Mutations in a nanobody modelled against a bacterial acylphosphatase

The site on this bacterial acylphosphatase posed a problem of mixed chemistry. Its largely helical surface interleaved hydrophobic side chains with small hydroxyl-bearing ones and a few charges, so a binder had to cover nonpolar patches while still satisfying the polar groups between them. All structures and binding outcomes reported here were computed, and none was measured.

Target sequence: MVMALRTVYLLVTGKVQGVFFRQSTRRTAQALGLCGYVRNLASGQVEALVQGESSAVQVLITYCSTGPERARVDRLDQEELSSENLHQFLTLMGVDSIGEGFSLLPDR

Starting nanobody: QVQLQESGGGLVQPGGSLRLSCAASGSLSSAAVVGWYRQVPGKERELVATITHKGVTFFADSARGRFTISRGNAKNTVYLQMNNLKPEDTAVYYCWSLDLDDEVIQTWGQGTQVTVSS

Modelled complex:
């Protein structure tokens, strides 16, 4: 029996800010036991970094492809991250570390 | 909290088809994600397929191209159509839902056995 730790970066394009997208993503991630973060970008996109058990990560990805009722998701981009690339990726995103929870970060 | 009941499992030969049904005690229209997991004894449950409240679907690599998922007209039923079944599809299949209403709730059915064997 193997538990796979999976890390995925998500970039959500559409009508996704001001529609409860970040908050519902955080609530879903917390309920699924996932770590990471979600935040708004100046481009109008929402980004998330999601880490945890592979099936739980996939459920969150599936949710983000639709979002809450008022959202319109036009595109969901995914990038799998290896453990060896994670720290460098977080530095580029201006994030110190992933804690044990799922955080709602300030806009970038 | 909604209760989930699976049906449609059974014994089938390789290459055969089964349609699993999941009936909810109430509406699934508010569920953010509904889907199916499966479990082989001694292994963790694995995700097979999901469908969102807006109809967007996901399939695990092992299921893609062979399975389809749909919601029923009454919004309290979800179906998993399984075609071209293989012995490695043998498992207990669980219906599952994720609700985001007042609190985030995951609900599991009790499972239905699917056995693919000649």

Residues were numbered sequentially along each chain, not by an antibody scheme. Mutations always refer to the binder, whose three variable loops are called CDR1, CDR2 and CDR3. Each variant was built on and compared with the baseline, the best design up to that point, initially the starting nanobody.

1. With F to I at position 58, the binder was predicted to underperform the baseline by a wide margin. In CDR2, F58 had rested against target Q58, whereas the variant could not be docked reliably. A branched side chain may have been a poor substitute for the flat ring.

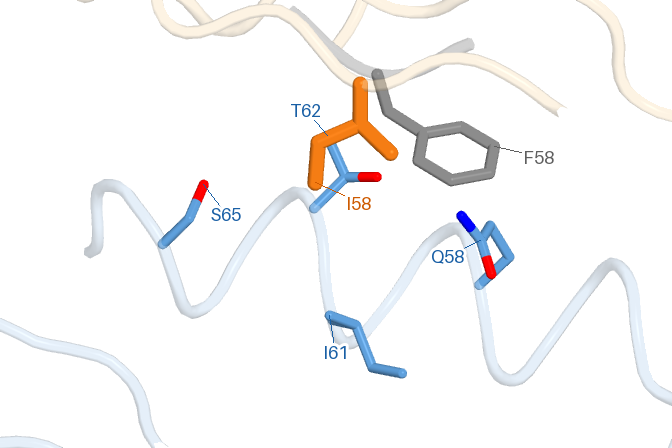
F to I at position 58 near target Q58, I61, T62 and S65, with the old side chain gray, the new one orange and target residues blue. Dashes in these pictures mark polar contacts in a single prediction; the text follows the consensus of the predictions, so the two can differ.

2. In our computational screen, L to S at position 100, D to N at 101 and E to G at 103 were predicted to weaken binding. In CDR3, L100 had packed against target T28 and Y63, which serine only grazed. N101 kept the backbone hydrogen bond to target R27, and G103 gave up a marginal contact. Lost hydrophobic packing was a plausible cause, though not an isolated one.

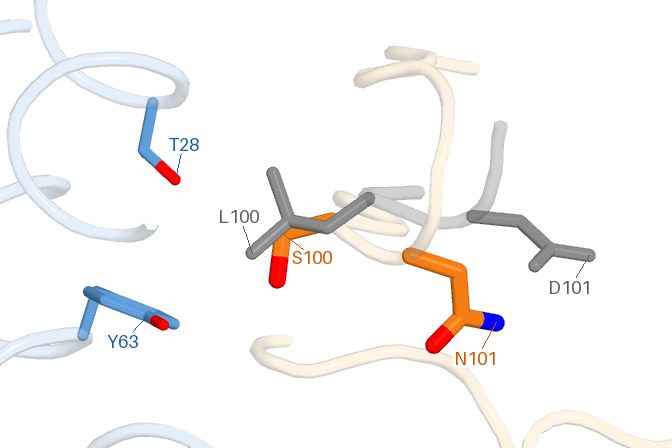
L to S at position 100 and D to N at 101, with target T28 and Y63.

3. The predicted effect of H to N at position 53 was roughly neutral, and the baseline was kept. In CDR2, H53 had packed on target T66 and hydrogen-bonded to the backbone of target G67. Asparagine only brushed T66, suggesting that the histidine's contacts had contributed little.

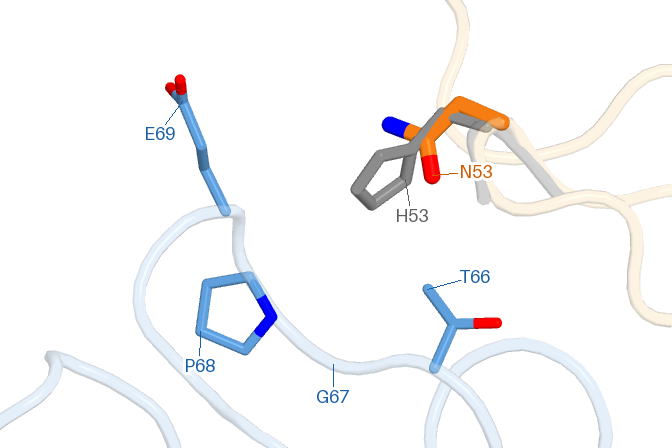
H to N at position 53 beside target T66, G67, P68 and E69.

4. Judged against the baseline, T to S at position 50, F to L at 58 and D to Y at 101 greatly diminished predicted binding. No dependable complex emerged. Removal of the ring that met target Q58 echoed variant 1, but the other two mutations could also have contributed.

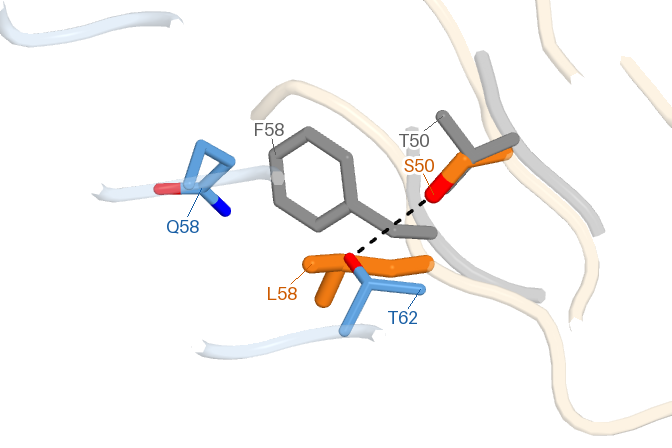
F to L at position 58 and T to S at 50, with target Q58 and T62.

5. With W to Y at position 96, the binder was predicted to outperform the baseline, and it became the new one. Both rings packed on target V59 from the base of CDR3. Elsewhere, binder Y37 gained packing on target S55, binder Q106 reached target L32, and binder T50 hydrogen-bonded to target T62, while binder H53 lost its packing on target T66. The smaller ring may have let the surfaces settle differently.

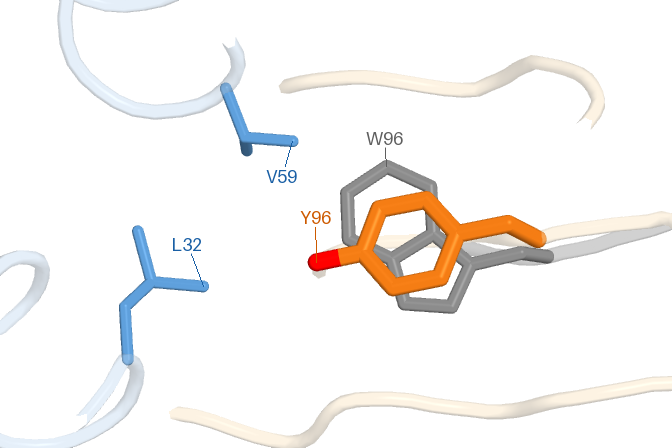
W to Y at position 96 near target L32 and V59.

6. A to P at position 32, T to I at 52 and Y to H at 96 were predicted to weaken binding severely. The complex could not be modelled with confidence. Isoleucine lacked the hydroxyl with which binder T52 had bonded to target T66, proline could have strained CDR1 beside target Y63, and histidine offered target V59 a more polar ring. These effects could not be separated.

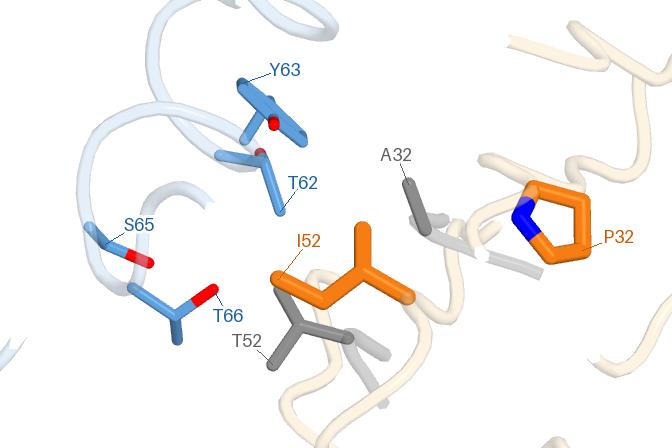
T to I at position 52 and A to P at 32, with target T62, Y63, S65 and T66.

7. The predicted effect of F to I at position 58, Y to W at 96 and D to W at 99 was a large reduction in binding. Again no reliable placement was found. Binder D99 had made no lasting contact, and W96 had been compatible with the starting complex, so suspicion fell mainly on I58, already damaging alone.

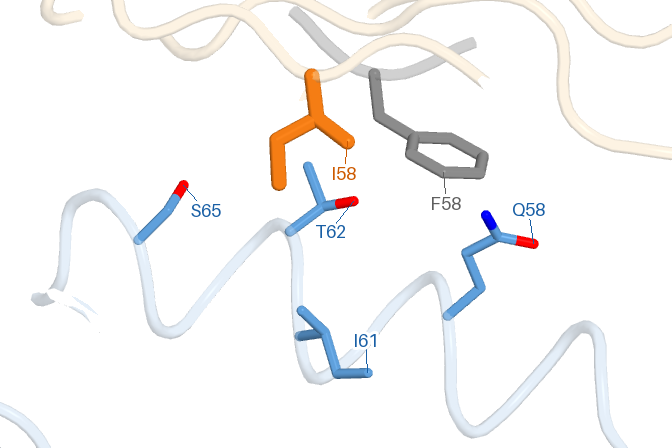
F to I at position 58 beside target Q58, I61, T62 and S65.

8. Judged against the baseline, H to R at position 53, D to H at 99 and D to Y at 101 improved predicted binding, and all three were carried forward. Binder H53 had by then been bonded to target E69. R53 packed on target T66 and E69 and bonded to the backbone of target G67 and P68, as suits a long donor facing carbonyl oxygens. H99 made no steady contact, and Y101 preserved the backbone bond to target R27. Binder L98 and L100 gained packing on target T28 and S24, respectively. Arginine offered the clearest explanation, although removing two negative charges may also have mattered.

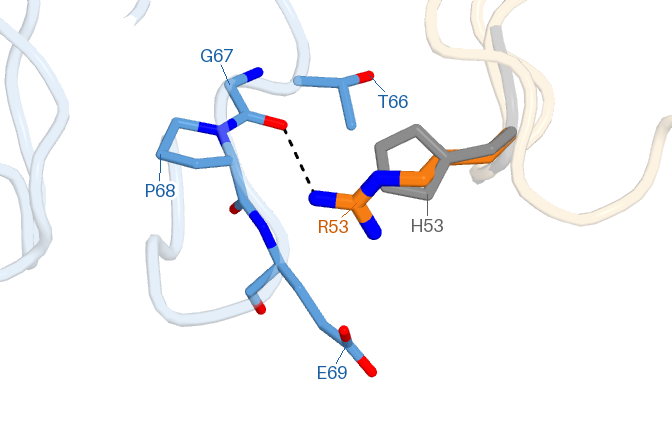
H to R at position 53 with target T66, G67, P68 and E69.

9. With L to R at position 98, L to G at 100 and E to A at 103, the binder was predicted to fall far short of the baseline. The two CDR3 leucines had covered target T28, L32, S24 and Y63. Without them, the nanobody adopted a different pose, with R98 bonded to the backbone of target Q51 and G100 grazing target E100. The leucines had probably helped anchor the original orientation.

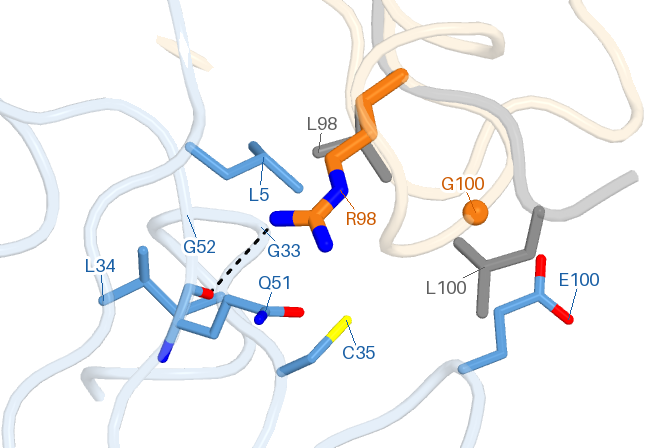
L to R at position 98 and L to G at 100, with the old binder laid onto the new pose near target L34, C35, Q51 and E100.

10. In the screen, S to N at position 30, R to S at 53 and F to I at 58 were predicted to weaken binding sharply. Binder position 30 stayed out of contact, S53 lost the arginine's backbone bonds, and I58 packed on target T62 instead of Q58. In the framework, binder L47 lost its bond to target S55, and binder E44 approached the like charge of target E53, suggesting a broad disturbance.

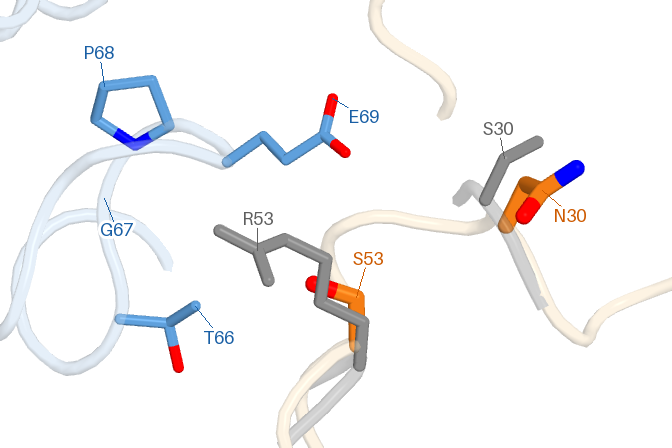
R to S at position 53 and S to N at 30, with target T66, G67, P68 and E69.

11. The predicted effect of F to I at position 58, alone on the current baseline, was a large reduction in binding. Isoleucine again traded target Q58 for T62, while binder L100 and V104 lost packing on target S24 and T28. The phenylalanine therefore seemed to influence how even the distant CDR3 was seated.

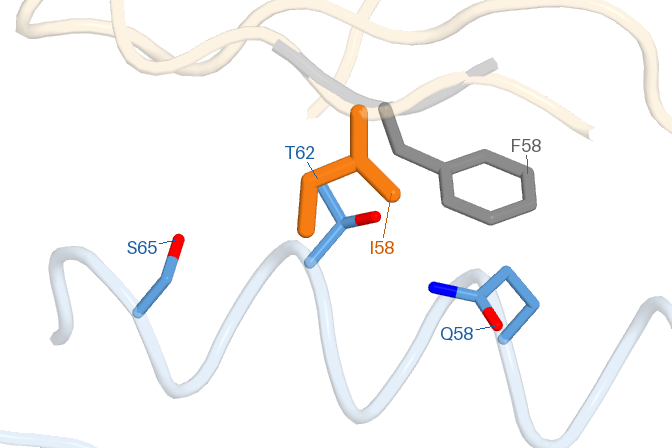
F to I at position 58 with target Q58, T62 and S65.

12. T to S at position 52, F to G at 59 and Y to W at 96 conferred improved predicted binding, giving a new baseline. S52 kept the hydrogen bond to target T66 but no longer packed on it. Binder position 59 made no steady contact before or after, and W96 still met target V59. Binder T50, V56 and F58 gained packing on target T62, S65 and I61, respectively, although binder L47, K54 and L100 each lost a contact. CDR2 appeared to fit the helix more closely, but no single mutation could yet be credited.

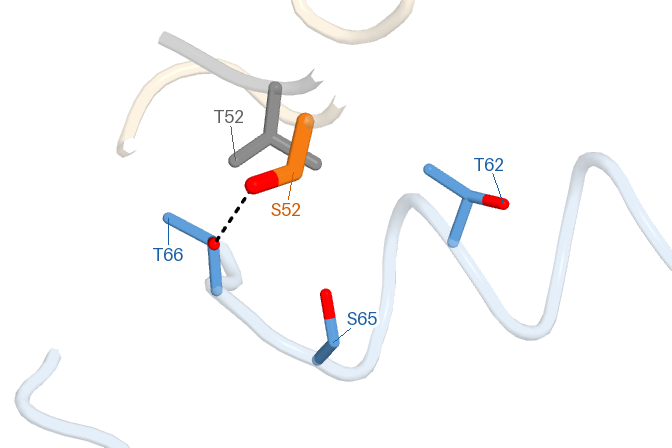
T to S at position 52 beside target T62, S65 and T66.

13. With I to H at position 51, R to K at 53 and K to Q at 54, the binder was predicted to underperform the baseline greatly. H51 remained peripheral, and Q54 still packed on target T66. K53 retained the positive charge but lost the bonds to target G67 and P68, so arginine's reach and multiple donors may have mattered more than charge.

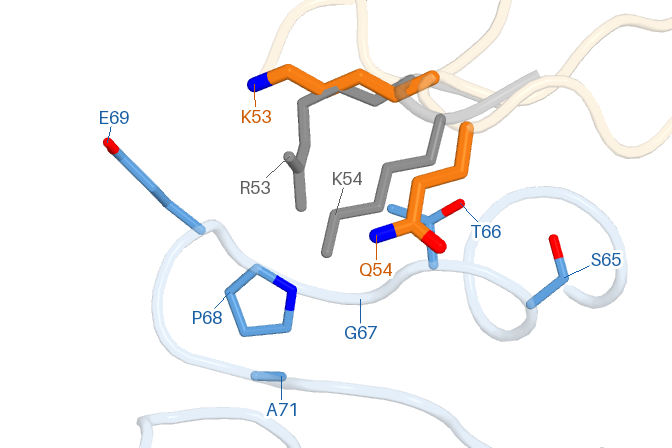
R to K at position 53 and K to Q at 54, with target S65 to E69 and A71.

14. In the screen, A to Y at position 32 was predicted to weaken binding. Alanine in CDR1 had packed on target Y63, and tyrosine added target S24 and P68. However, binder L100 shifted from Y63 to S24, suggesting that the large ring displaced a more useful contact.

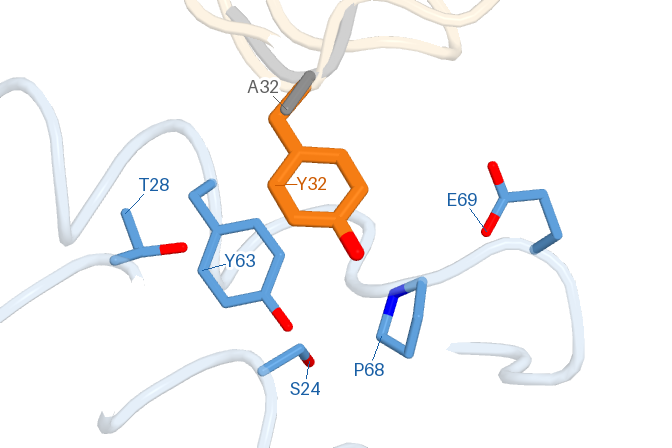
A to Y at position 32 among target S24, T28, Y63, P68 and E69.

15. The predicted effect of V to T at position 33, S to H at 52 and R to D at 53 was a steep reduction, with no trustworthy pose. Threonine added polarity where binder V33 had packed on target V59, T62 and Y63. Histidine added bulk beside target T66, and aspartate could not donate hydrogen bonds to the target's loop carbonyls. Any of these might have been responsible.

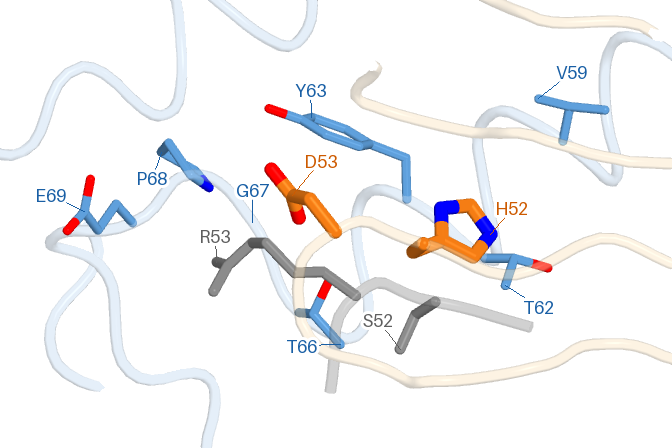
S to H at position 52 and R to D at 53, with target T62, T66, G67 and P68.

16. Judged against the baseline, S to T at position 52 greatly diminished predicted binding. Threonine kept the bond to target T66 and packed on it, and two contacts lost in variant 12 returned. However, binder V33 lost packing on target V59 and T62, as did binder T50 on T62. Although earlier baselines had accommodated threonine, its extra methyl group apparently obstructed this closer fit.

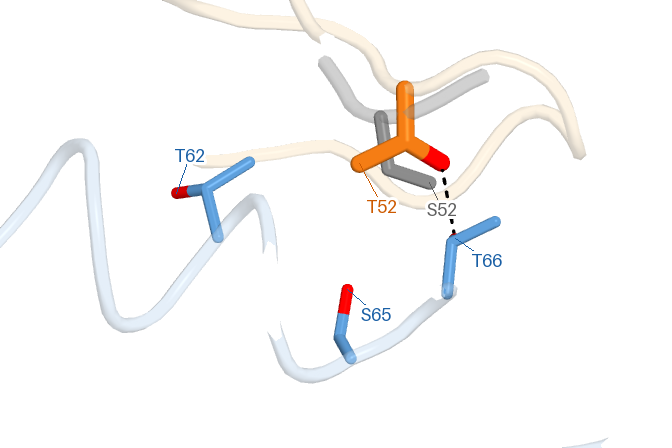
S to T at position 52 with target T62, S65 and T66.

17. With V to T at position 33, T to A at 50 and F to Y at 58, the binder was predicted to fall well below the baseline. T33 only skimmed the valine's former partners, and A50 lost the hydrogen bond to target T62. Y58 retained target Q58 but lost I61, T62 and S65. Contacts thinned at all three positions, leaving individual costs unresolved.

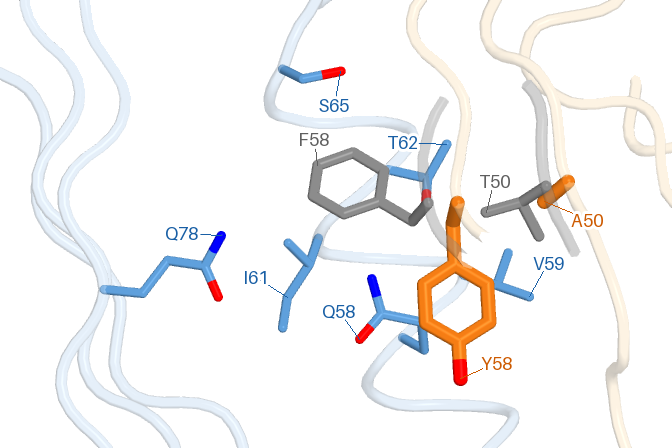
F to Y at position 58 and T to A at 50, with target Q58, I61, T62 and S65.

18. S to M at position 52, Y to W at 101 and Q to D at 106 were predicted to weaken binding drastically. No credible complex was obtained. Methionine replaced the small hydroxyl group facing target T66, and aspartate lacked the amide with which binder Q106 had bonded to the backbone of target A31. Binder position 101 had bonded through its backbone, making it a less obvious cause.

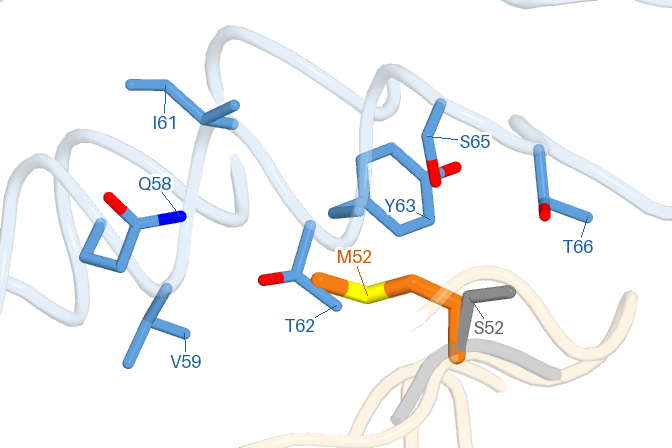
S to M at position 52, with the variant laid onto the earlier design's pose near target T62, S65 and T66.

19. The predicted effect of V to P at position 33, S to D at 52 and E to T at 103 was a large reduction, and the pose was unresolved. Binder E103 had scarcely contacted target R27. More likely causes were proline distorting CDR1 and aspartate placing a charge against target T62 and T66.

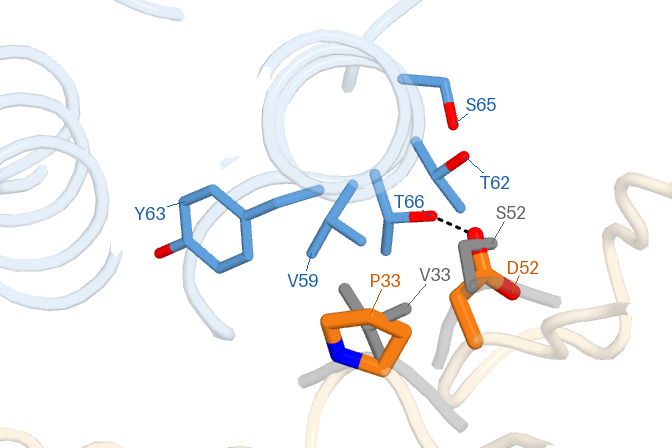
V to P at position 33 and S to D at 52, with target V59, T62, Y63, S65 and T66.

Variant 12 was the best design overall, with a confidently modelled interface and far better predicted binding than the start. It carried T to S at position 52, H to R at 53, F to G at 59, D to H at 99 and D to Y at 101.

Final nanobody: QVQLQESGGGLVQPGGSLRLSCAASGSLSSAAVVGWYRQVPGKERELVATISRKGVTFGADSARGRFTISRGNAKNTVYLQMNNLKPEDTAVYYCWSLHLYDEVIQTWGQGTQVTVSS

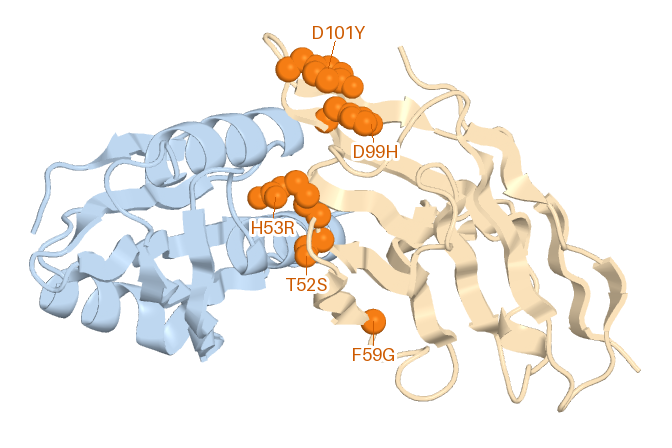
The whole final complex, with the target pale blue, the binder pale orange and side chains that differ from the start as orange spheres.

The predictions favored a close fit along the target helix from Q58 to T66. Single mutations supported phenylalanine over isoleucine at binder position 58, serine over threonine at 52 in the final context, and alanine over tyrosine at 32. Target V59 was met by an aromatic ring at binder position 96, with tryptophan and tyrosine each appearing in an improved design.

Evidence from combined mutations was less direct. It favored valine at binder position 33, threonine at 50 to bond with target T62, and arginine at 53 to reach the backbone of target G67 and P68. In CDR3, it favored leucines at 98 and 100 to cover target T28, L32 and Y63. Target R27 was held by the binder backbone at 101 and 102, and several side chains at 101 preserved that bond. The predictions argued against bulk or charge at 52, proline at 32 or 33, and loss of the hydrophobic side chains at 33, 98 and 100.